Engineer: The target is the bacterial UPF0122 protein DHN18_01665: MKNQTYRMTMLLDFYGEILTQRQREFFDLYYNEDLSLAEIAENYGISRQGVRDAIVRAETAMEELEDKTGLLKRFMRLREKIDAIEAAAAEIQKLNYRQYDNPELERLAGEIRTCAAALKE

The starting design is a 67-residue minibinder: MFKVYFKIISRLVDKIEESGSIDDEAIERIASEVEKILEEKYGAAIFSLEYLKILTRALIEARKKNQ

Structure prediction before any mutation:
């Protein structure tokens, strides 16, 4: 599972609405279901090159849309901030457990983590 | 939240295309409606109206190119 596979999955989640049905099906089978080009081609009765062309066109279309919008980049940046907030709250819980054992601090840090998790959904 | 933007925009674009062509005024209306829907669903509109117009225009153009 390379960074490219993760990126392609994220692109499909964000931008899949611009793809044709065939492009979306082939892209999903290739990147999410881990089928080979040959397996997809056999299942659909077309050449491997035809499958590859559809996947490449889908990837190109979604990457061009991301170049124009930066929506995936904005999401990843926001998620980084939320992860940092959650990590700080987790560190507060660890410190509290080791040194203070204060139930109010445990409750407050727990609430922060719950909110952070909800924001990432 | 982030993943639903283009689904919502696409639905609104389809609706307007049924009644006519999409111009700049339609893009403004779509962006405003997207802002309202997301504010209602998530309690905040995290993107500016100008950015939502960019998303809408980019989606319309990308659909044309890819069809």
């Amino acid at each position: 599972m390379k960074n490219q596979t993760y990126r392609m999955t994220m692109l499909l989640d964000f931008y899949g609405e611009i793809l044709t049905q065939r492009q979306r099906e082939f892209f999903d089978l290739y990147y999410n279901e881990d089928l080979s080009l040959a397996e997809i081609a056999e299942n659909y009765g077309i050449s491997r090159q035809g499958v590859r062309d559809a996947i490449v066109r889908a990837e190109t279309a979604m990457e061009e849309l991301e170049d124009k919008t930066g929506l995936l980049k904005r999401f990843m940046r926001l998620r980084e901030k939320i992860d940092a907030i959650e990590a700080a709250a987790a560190e507060i819980q660890k410190l509290n457990y080791r040194q203070y054992d204060n139930p109010e601090l445990e409750r407050l840090a727990g609430e922060i983590r719950t909110c952070a998790a909800a924001l990432k959904e | 939240m982030f993943k639903v933007y283009f689904k919502i925009i696409s639905r609104l674009v389809d609706k307007i295309e049924e009644s006519g062509s999409i111009d700049d005024e339609a893009i403004e209306r779509i962006a405003s409606e997207v802002e309202k829907i997301l504010e209602e669903k998530y309690g905040a509109a995290i993107f500016s109206l100008e950015y939502l117009k960019i998303l809408t225009r980019a989606l319309i153009e990308a659909r044309k190119k890819n069809q």

Where does it sit?

Analyst: Its first and third helices lie against a helical target surface, where hydrophobic F14, I18, L65, L71, F75 and L78 are bordered by charged D13, E17, E64 and R74. Every structure and binding effect here is predicted by computation, not measured. Each trial swaps binder residues in the reference, the best design so far.

Engineer: The first trial makes F2L, S10P and L59Q. F2 rests against target F14, R74, F75 and L78, while S10 grazes target E17 and L59 grazes target I18 and L65. What happens?

Analyst: It ranks far lower, with no reliable pose. Proline probably disrupts the first helix, though the other swaps also remove hydrophobic surface.

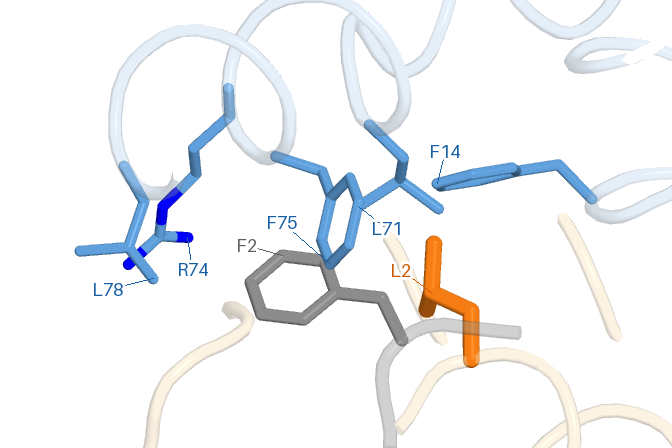
F2L, with the old side chain gray, the new one orange, and target F14, L71, R74, F75 and L78 blue. Dashes in these pictures mark polar contacts in a single prediction; the text counts only contacts that most of the models share.

Engineer: What about F6V, K7R and Y51L? F6 touches target Y15, L65 and L71, K7 meets target E17, and Y51 hydrogen-bonds to target R74 and the T69 backbone.

Analyst: The predicted effect is strongly negative. The binder's placement becomes uncertain, plausibly because two aromatic anchors disappear together.

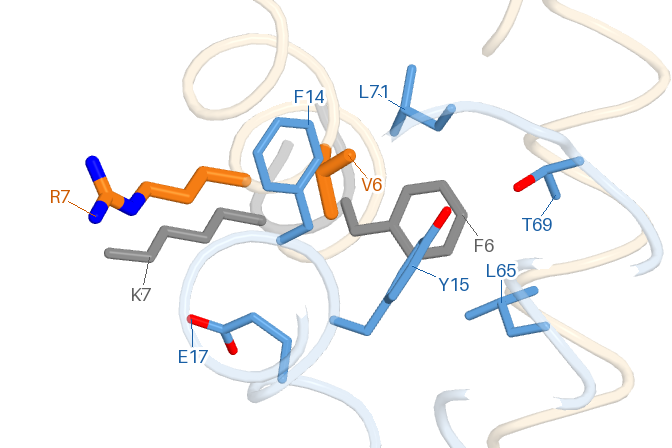
F6V and K7R near target Y15, E17, L65 and L71.

Engineer: And Y51E with R63K, replacing that tyrosine and an arginine lying against target I18?

Analyst: The pair is predicted to be tolerated, ranking about level, so the reference stays. E51 forms a salt bridge with target R74, K63 hydrogen-bonds to the target's E17 backbone, and the pose shifts. Gains and losses may cancel.

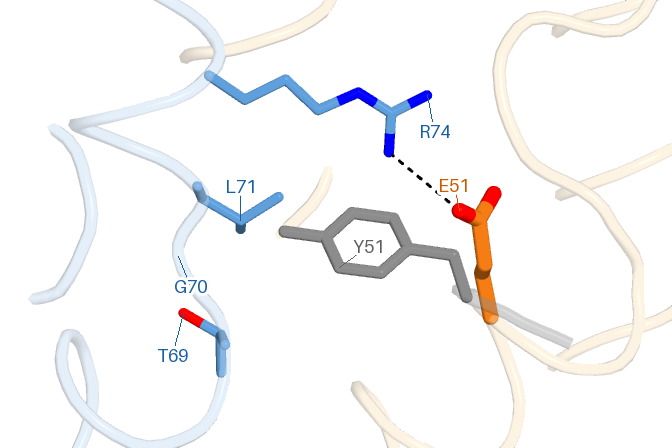
Y51E beside target T69 and R74.

Engineer: Suppose Y51E comes with F6L, removing the ring against target Y15, L65 and L71.

Analyst: That ranks lower. E51 again pairs with target R74, while L6 reaches target F14 but loses L65. Since the previous trial tolerates Y51E, the smaller side chain at position 6 is the likelier cause.

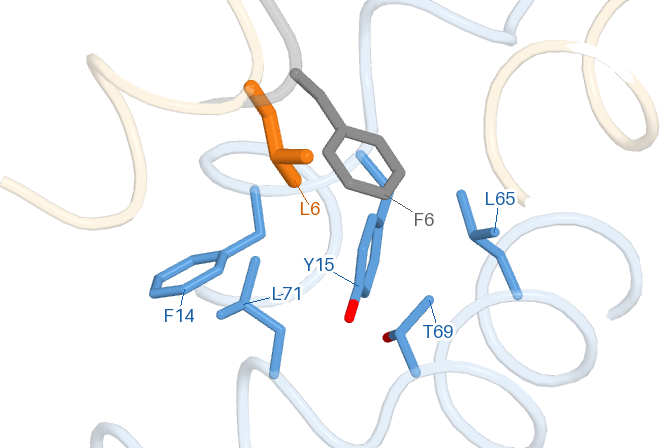
F6L among target F14, Y15, L65 and L71.

Engineer: How do K3A and L59F fare? K3 touches target F14 and forms a salt bridge with D13; L59 only brushes target I18 and L65.

Analyst: This design ranks far higher and becomes the reference. A3 keeps its packing without the salt bridge, and F59 lies against target E17 and I18. Binder K7 and S10 gain hydrogen bonds to the target's D13 backbone and E17, respectively. The ring may fill space that leucine leaves open, but neither swap is tested alone.

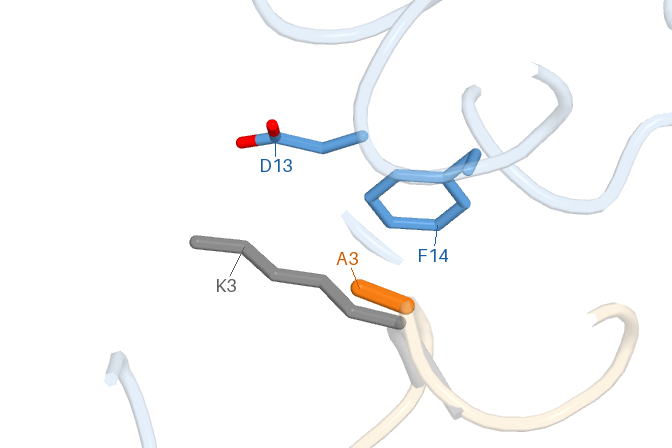
K3A beside target D13 and F14.

Engineer: Next are F2N, F47H and F59L. F2 sits in the target's hydrophobic patch around F75, loop residue F47 touches target L71 and R74, and F59 covers target E17 and I18.

Analyst: They are predicted to be very damaging. N2 has no lasting contact, H47 and L59 only skim the target, and the hydrogen bonds just gained disappear. Removing these phenyl rings probably leaves too little surface buried.

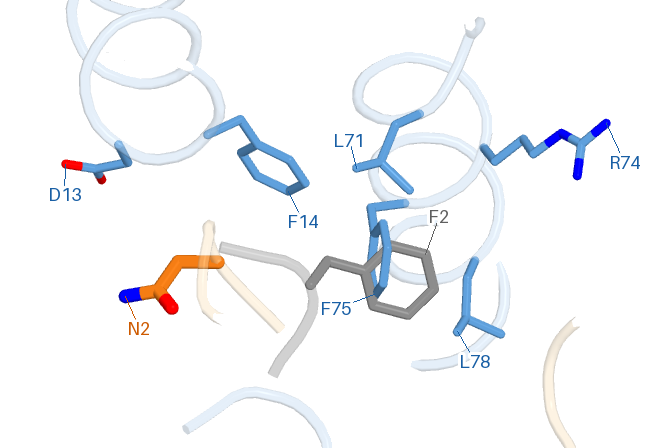
F2N near target F14, L71, F75 and L78.

Engineer: What of F2T, A62I and N66L? F2 occupies that patch, A62 touches target I18 and L65, and N66 hydrogen-bonds to target Q23 and the I18 backbone.

Analyst: The predicted effect is negative. I62 and L66 pack more widely, both touching target A61, but T2 hardly reaches the target and asparagine's hydrogen bonds are gone. The added packing apparently cannot repay those losses.

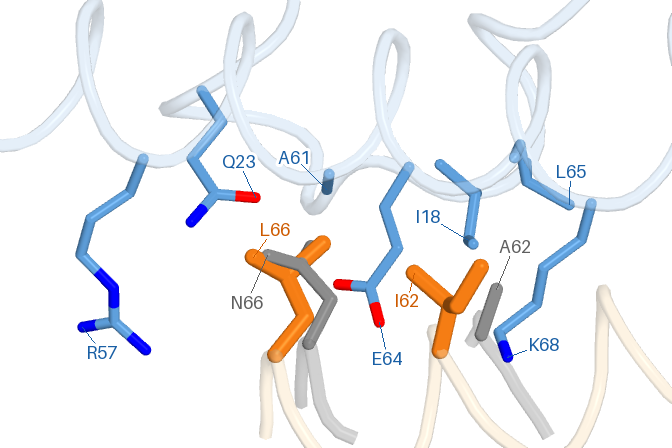
N66L and A62I near target I18, Q23, A61 and L65.

Engineer: And E61K, N66E and Q67K? E61 grazes target K68, N66 bonds to target I18 and Q23, and Q67 brushes target I18.

Analyst: The trial ranks far lower. E66 gains a salt bridge with target R57 but loses the I18 backbone bond, which glutamate cannot donate. K67 meets target T20, and K61 sits near target K68, where repulsion may add to the cost.

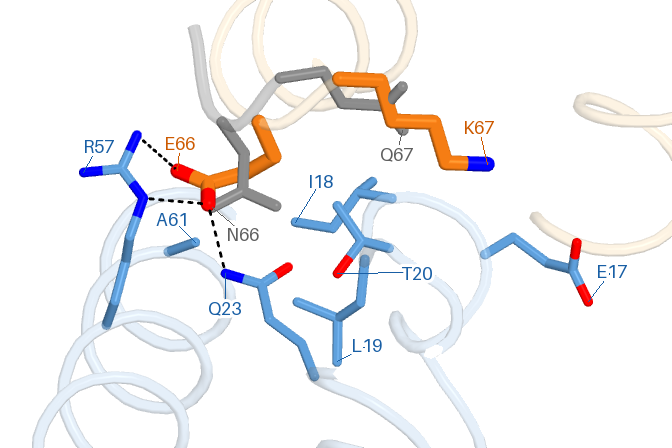
N66E and Q67K near target I18, T20, Q23 and R57.

Engineer: Consider M1Y, L55F and K65D. M1 barely reaches target E121, L55 rests on target T69, and K65 forms a salt bridge with target E64.

Analyst: The combination is predicted to be strongly damaging. F55 adds contact with target L71, but Y1 gains nothing, D65 loses the salt bridge, and binder F2 loses target L71 and R74. The larger ring may displace the first helix.

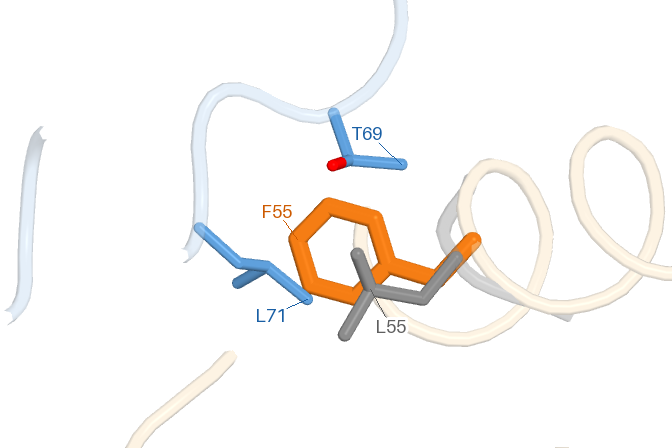
L55F beside target T69 and L71.

Engineer: What about F59Y, R63H and K65L? F59 covers target E17 and I18, R63 touches target I18, and K65 pairs with target E64.

Analyst: They are predicted to be advantageous, giving a new reference. Y59 keeps its packing and adds a hydrogen bond to the target's E17 backbone, H63 stays on target I18, and L65 makes no stable contact. The first helix also resettles: binder M1 bonds to the target's L119 backbone, and F2 trades target F14, L71 and R74 for R79. Either the hydroxyl or this rearrangement could explain the gain.

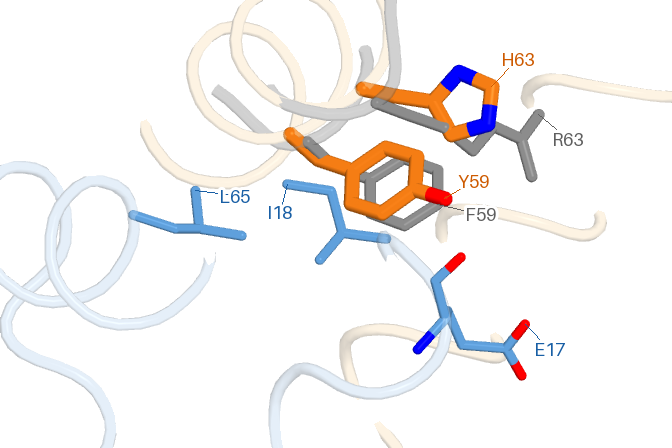
F59Y and R63H near target E17, I18 and L65.

Engineer: From there, how do A3L, S10N and N66Q do? A3 now grazes target E121, S10 touches target E17, and N66 still bonds to target I18 and Q23.

Analyst: They rank far lower. L3 and N10 find no steady partner, Q66 merely rests on target I18, and binder F2 loses target L78, R79 and I82. Glutamine may be too long to reproduce asparagine's bonds.

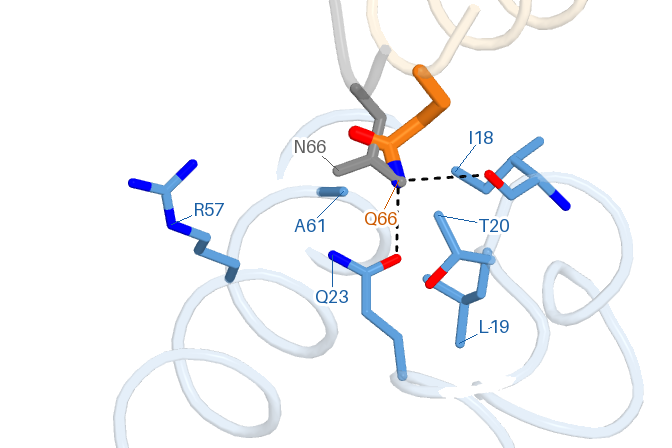
N66Q near target I18 and Q23.

Engineer: Take Y5E, Y59N and N66Y. Y5 lies against target L71, R74, F75 and L78, Y59 against target E17 and I18, and N66 by target I18 and Q23.

Analyst: The predicted effect is sharply negative, and no dependable pose emerges. A charge in the hydrophobic patch, a missing ring at 59 and bulk at 66 could each contribute.

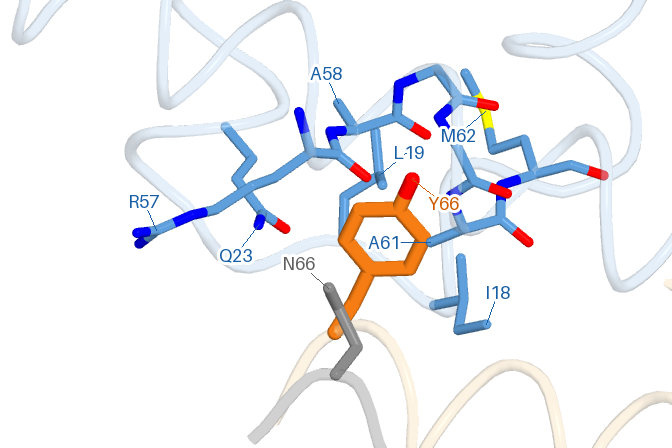
N66Y, laid onto the reference pose, near target I18, Q23, R57 and A61.

Engineer: And F2Y with F47P? F2 now contacts target F75, L78, R79, I82 and K120, and F47 touches target L71.

Analyst: This ranks far lower, with the complex left uncertain. The hydroxyl may suit that nonpolar spot poorly, or proline may distort the binder's loop.

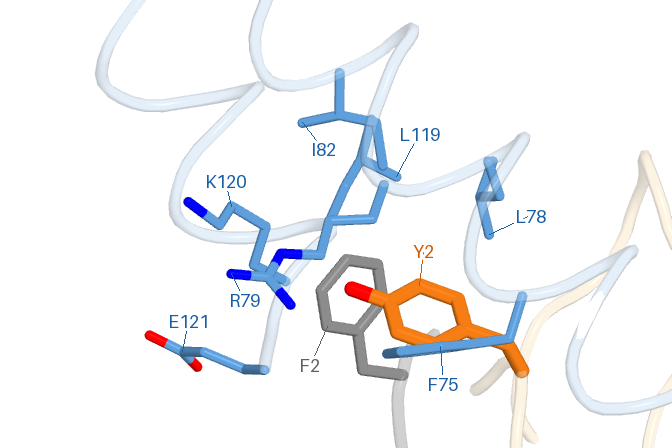
F2Y, laid onto the reference pose, near target F75, L78, R79 and I82.

Engineer: What of F2L, Y5W and Y51E? F2 and Y5 share target F75 and L78, while Y51 touches target T69 and R74.

Analyst: They are predicted to be severely damaging. No trustworthy pose shows why, though resizing two neighbouring anchors may spoil their fit.

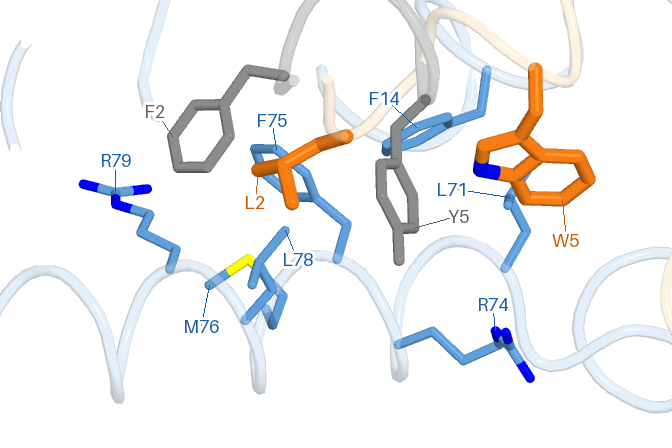
F2L and Y5W, laid onto the reference pose, near target L71, F75 and L78.

Engineer: Suppose F2I and Y51L replace the rings on target F75 and T69 with branched side chains.

Analyst: The design ranks far lower and cannot be placed with confidence. Hydrophobicity alone seems insufficient at one or both positions.

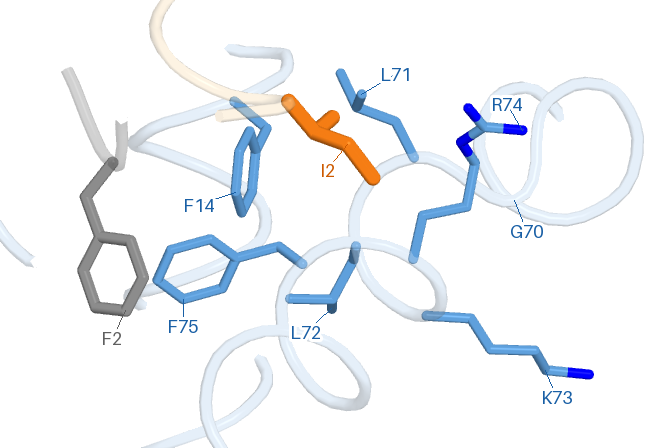
F2I, laid onto the reference pose, near target F14, L71, R74 and F75.

Engineer: How about F2R, L55T and N66S? F2 fills the target patch around L78, L55 touches target T69, and N66 bonds to target I18 and Q23.

Analyst: The predicted effect is strongly negative. T55 and S66 keep those partners, but R2 moves to target F14, and binder M1 loses its backbone bonds to target L119 and E121. That suggests trouble at the binder's N-terminus.

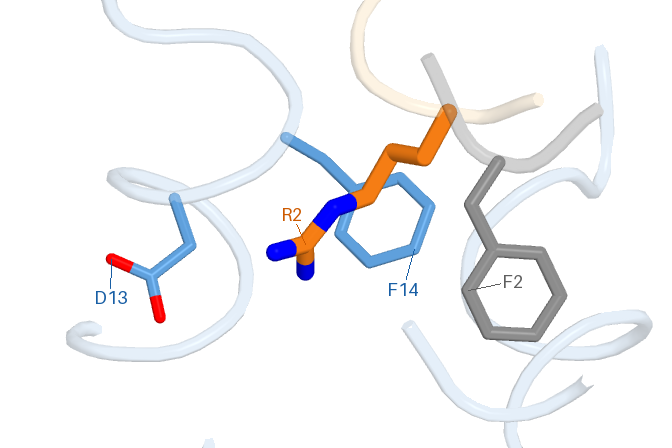
F2R near target D13 and F14, with the old binder laid onto the new pose.

Engineer: And A3K with H63R, restoring starting residues? A3 brushes target E121, and H63 rests on target I18.

Analyst: The pair ranks far lower. K3 regains its salt bridge with target D13, while R63 scarcely meets target I18. Binder F2 returns to target F14, and M1 loses target L78 and L119. The salt bridge may draw the first helix into a less favorable position.

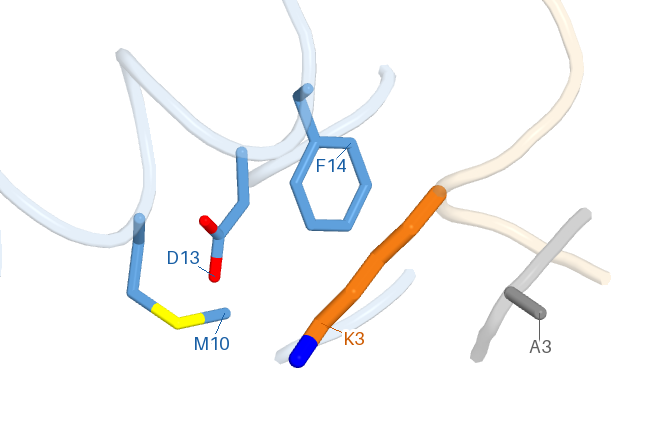
A3K near target M10, D13 and F14, with the old binder laid onto the new pose.

Engineer: What about I8V and L55F? I8 touches target L71, and L55 touches target T69.

Analyst: They are predicted to be very damaging, leaving no credible pose. Both trials containing L55F fare badly, which suggests crowding, though neither isolates it.

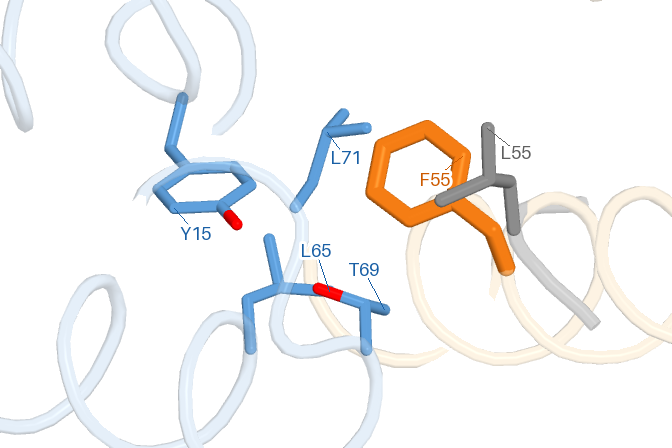
L55F near target Y15, L65, T69 and L71.

Engineer: Which design is best overall?

Analyst: The one carrying K3A, L59Y, R63H and K65L, which ranks far higher than the start and has a confidently predicted interface: MFAVYFKIISRLVDKIEESGSIDDEAIERIASEVEKILEEKYGAAIFSLEYLKILTRAYIEAHKLNQ

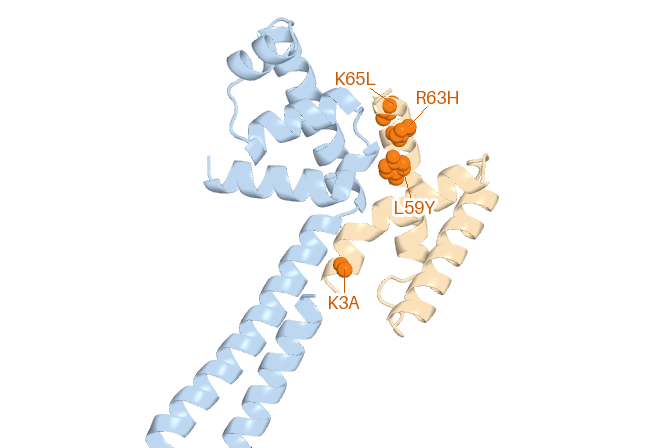
The final complex, with the target pale blue, the binder pale orange and side chains that differ from the start as orange spheres.

Engineer: So what does this target want from a binder?

Analyst: The predictions favor an aromatic first helix: F2 against target F75, L78 and I82, Y5 against target L71 through L78, and F6 by target F14. The binder's N-terminal backbone bonds to target L119 and E121, and a small alanine at position 3 appears compatible with that arrangement.

On the third helix, they favor tyrosine at 59, covering target E17 and I18, with histidine nearby at 63. They also favor Y51 and L55 on target T69, and asparagine at 66, bonding to target I18 and Q23.

They disfavor replacing F2, shrinking F6, enlarging L55, introducing proline or placing lysine near target K68, although these lessons all come from combined swaps. Salt bridges to target D13 and E64 appear dispensable, so aromatic packing and hydrogen bonds to the target's backbone look like the better priorities.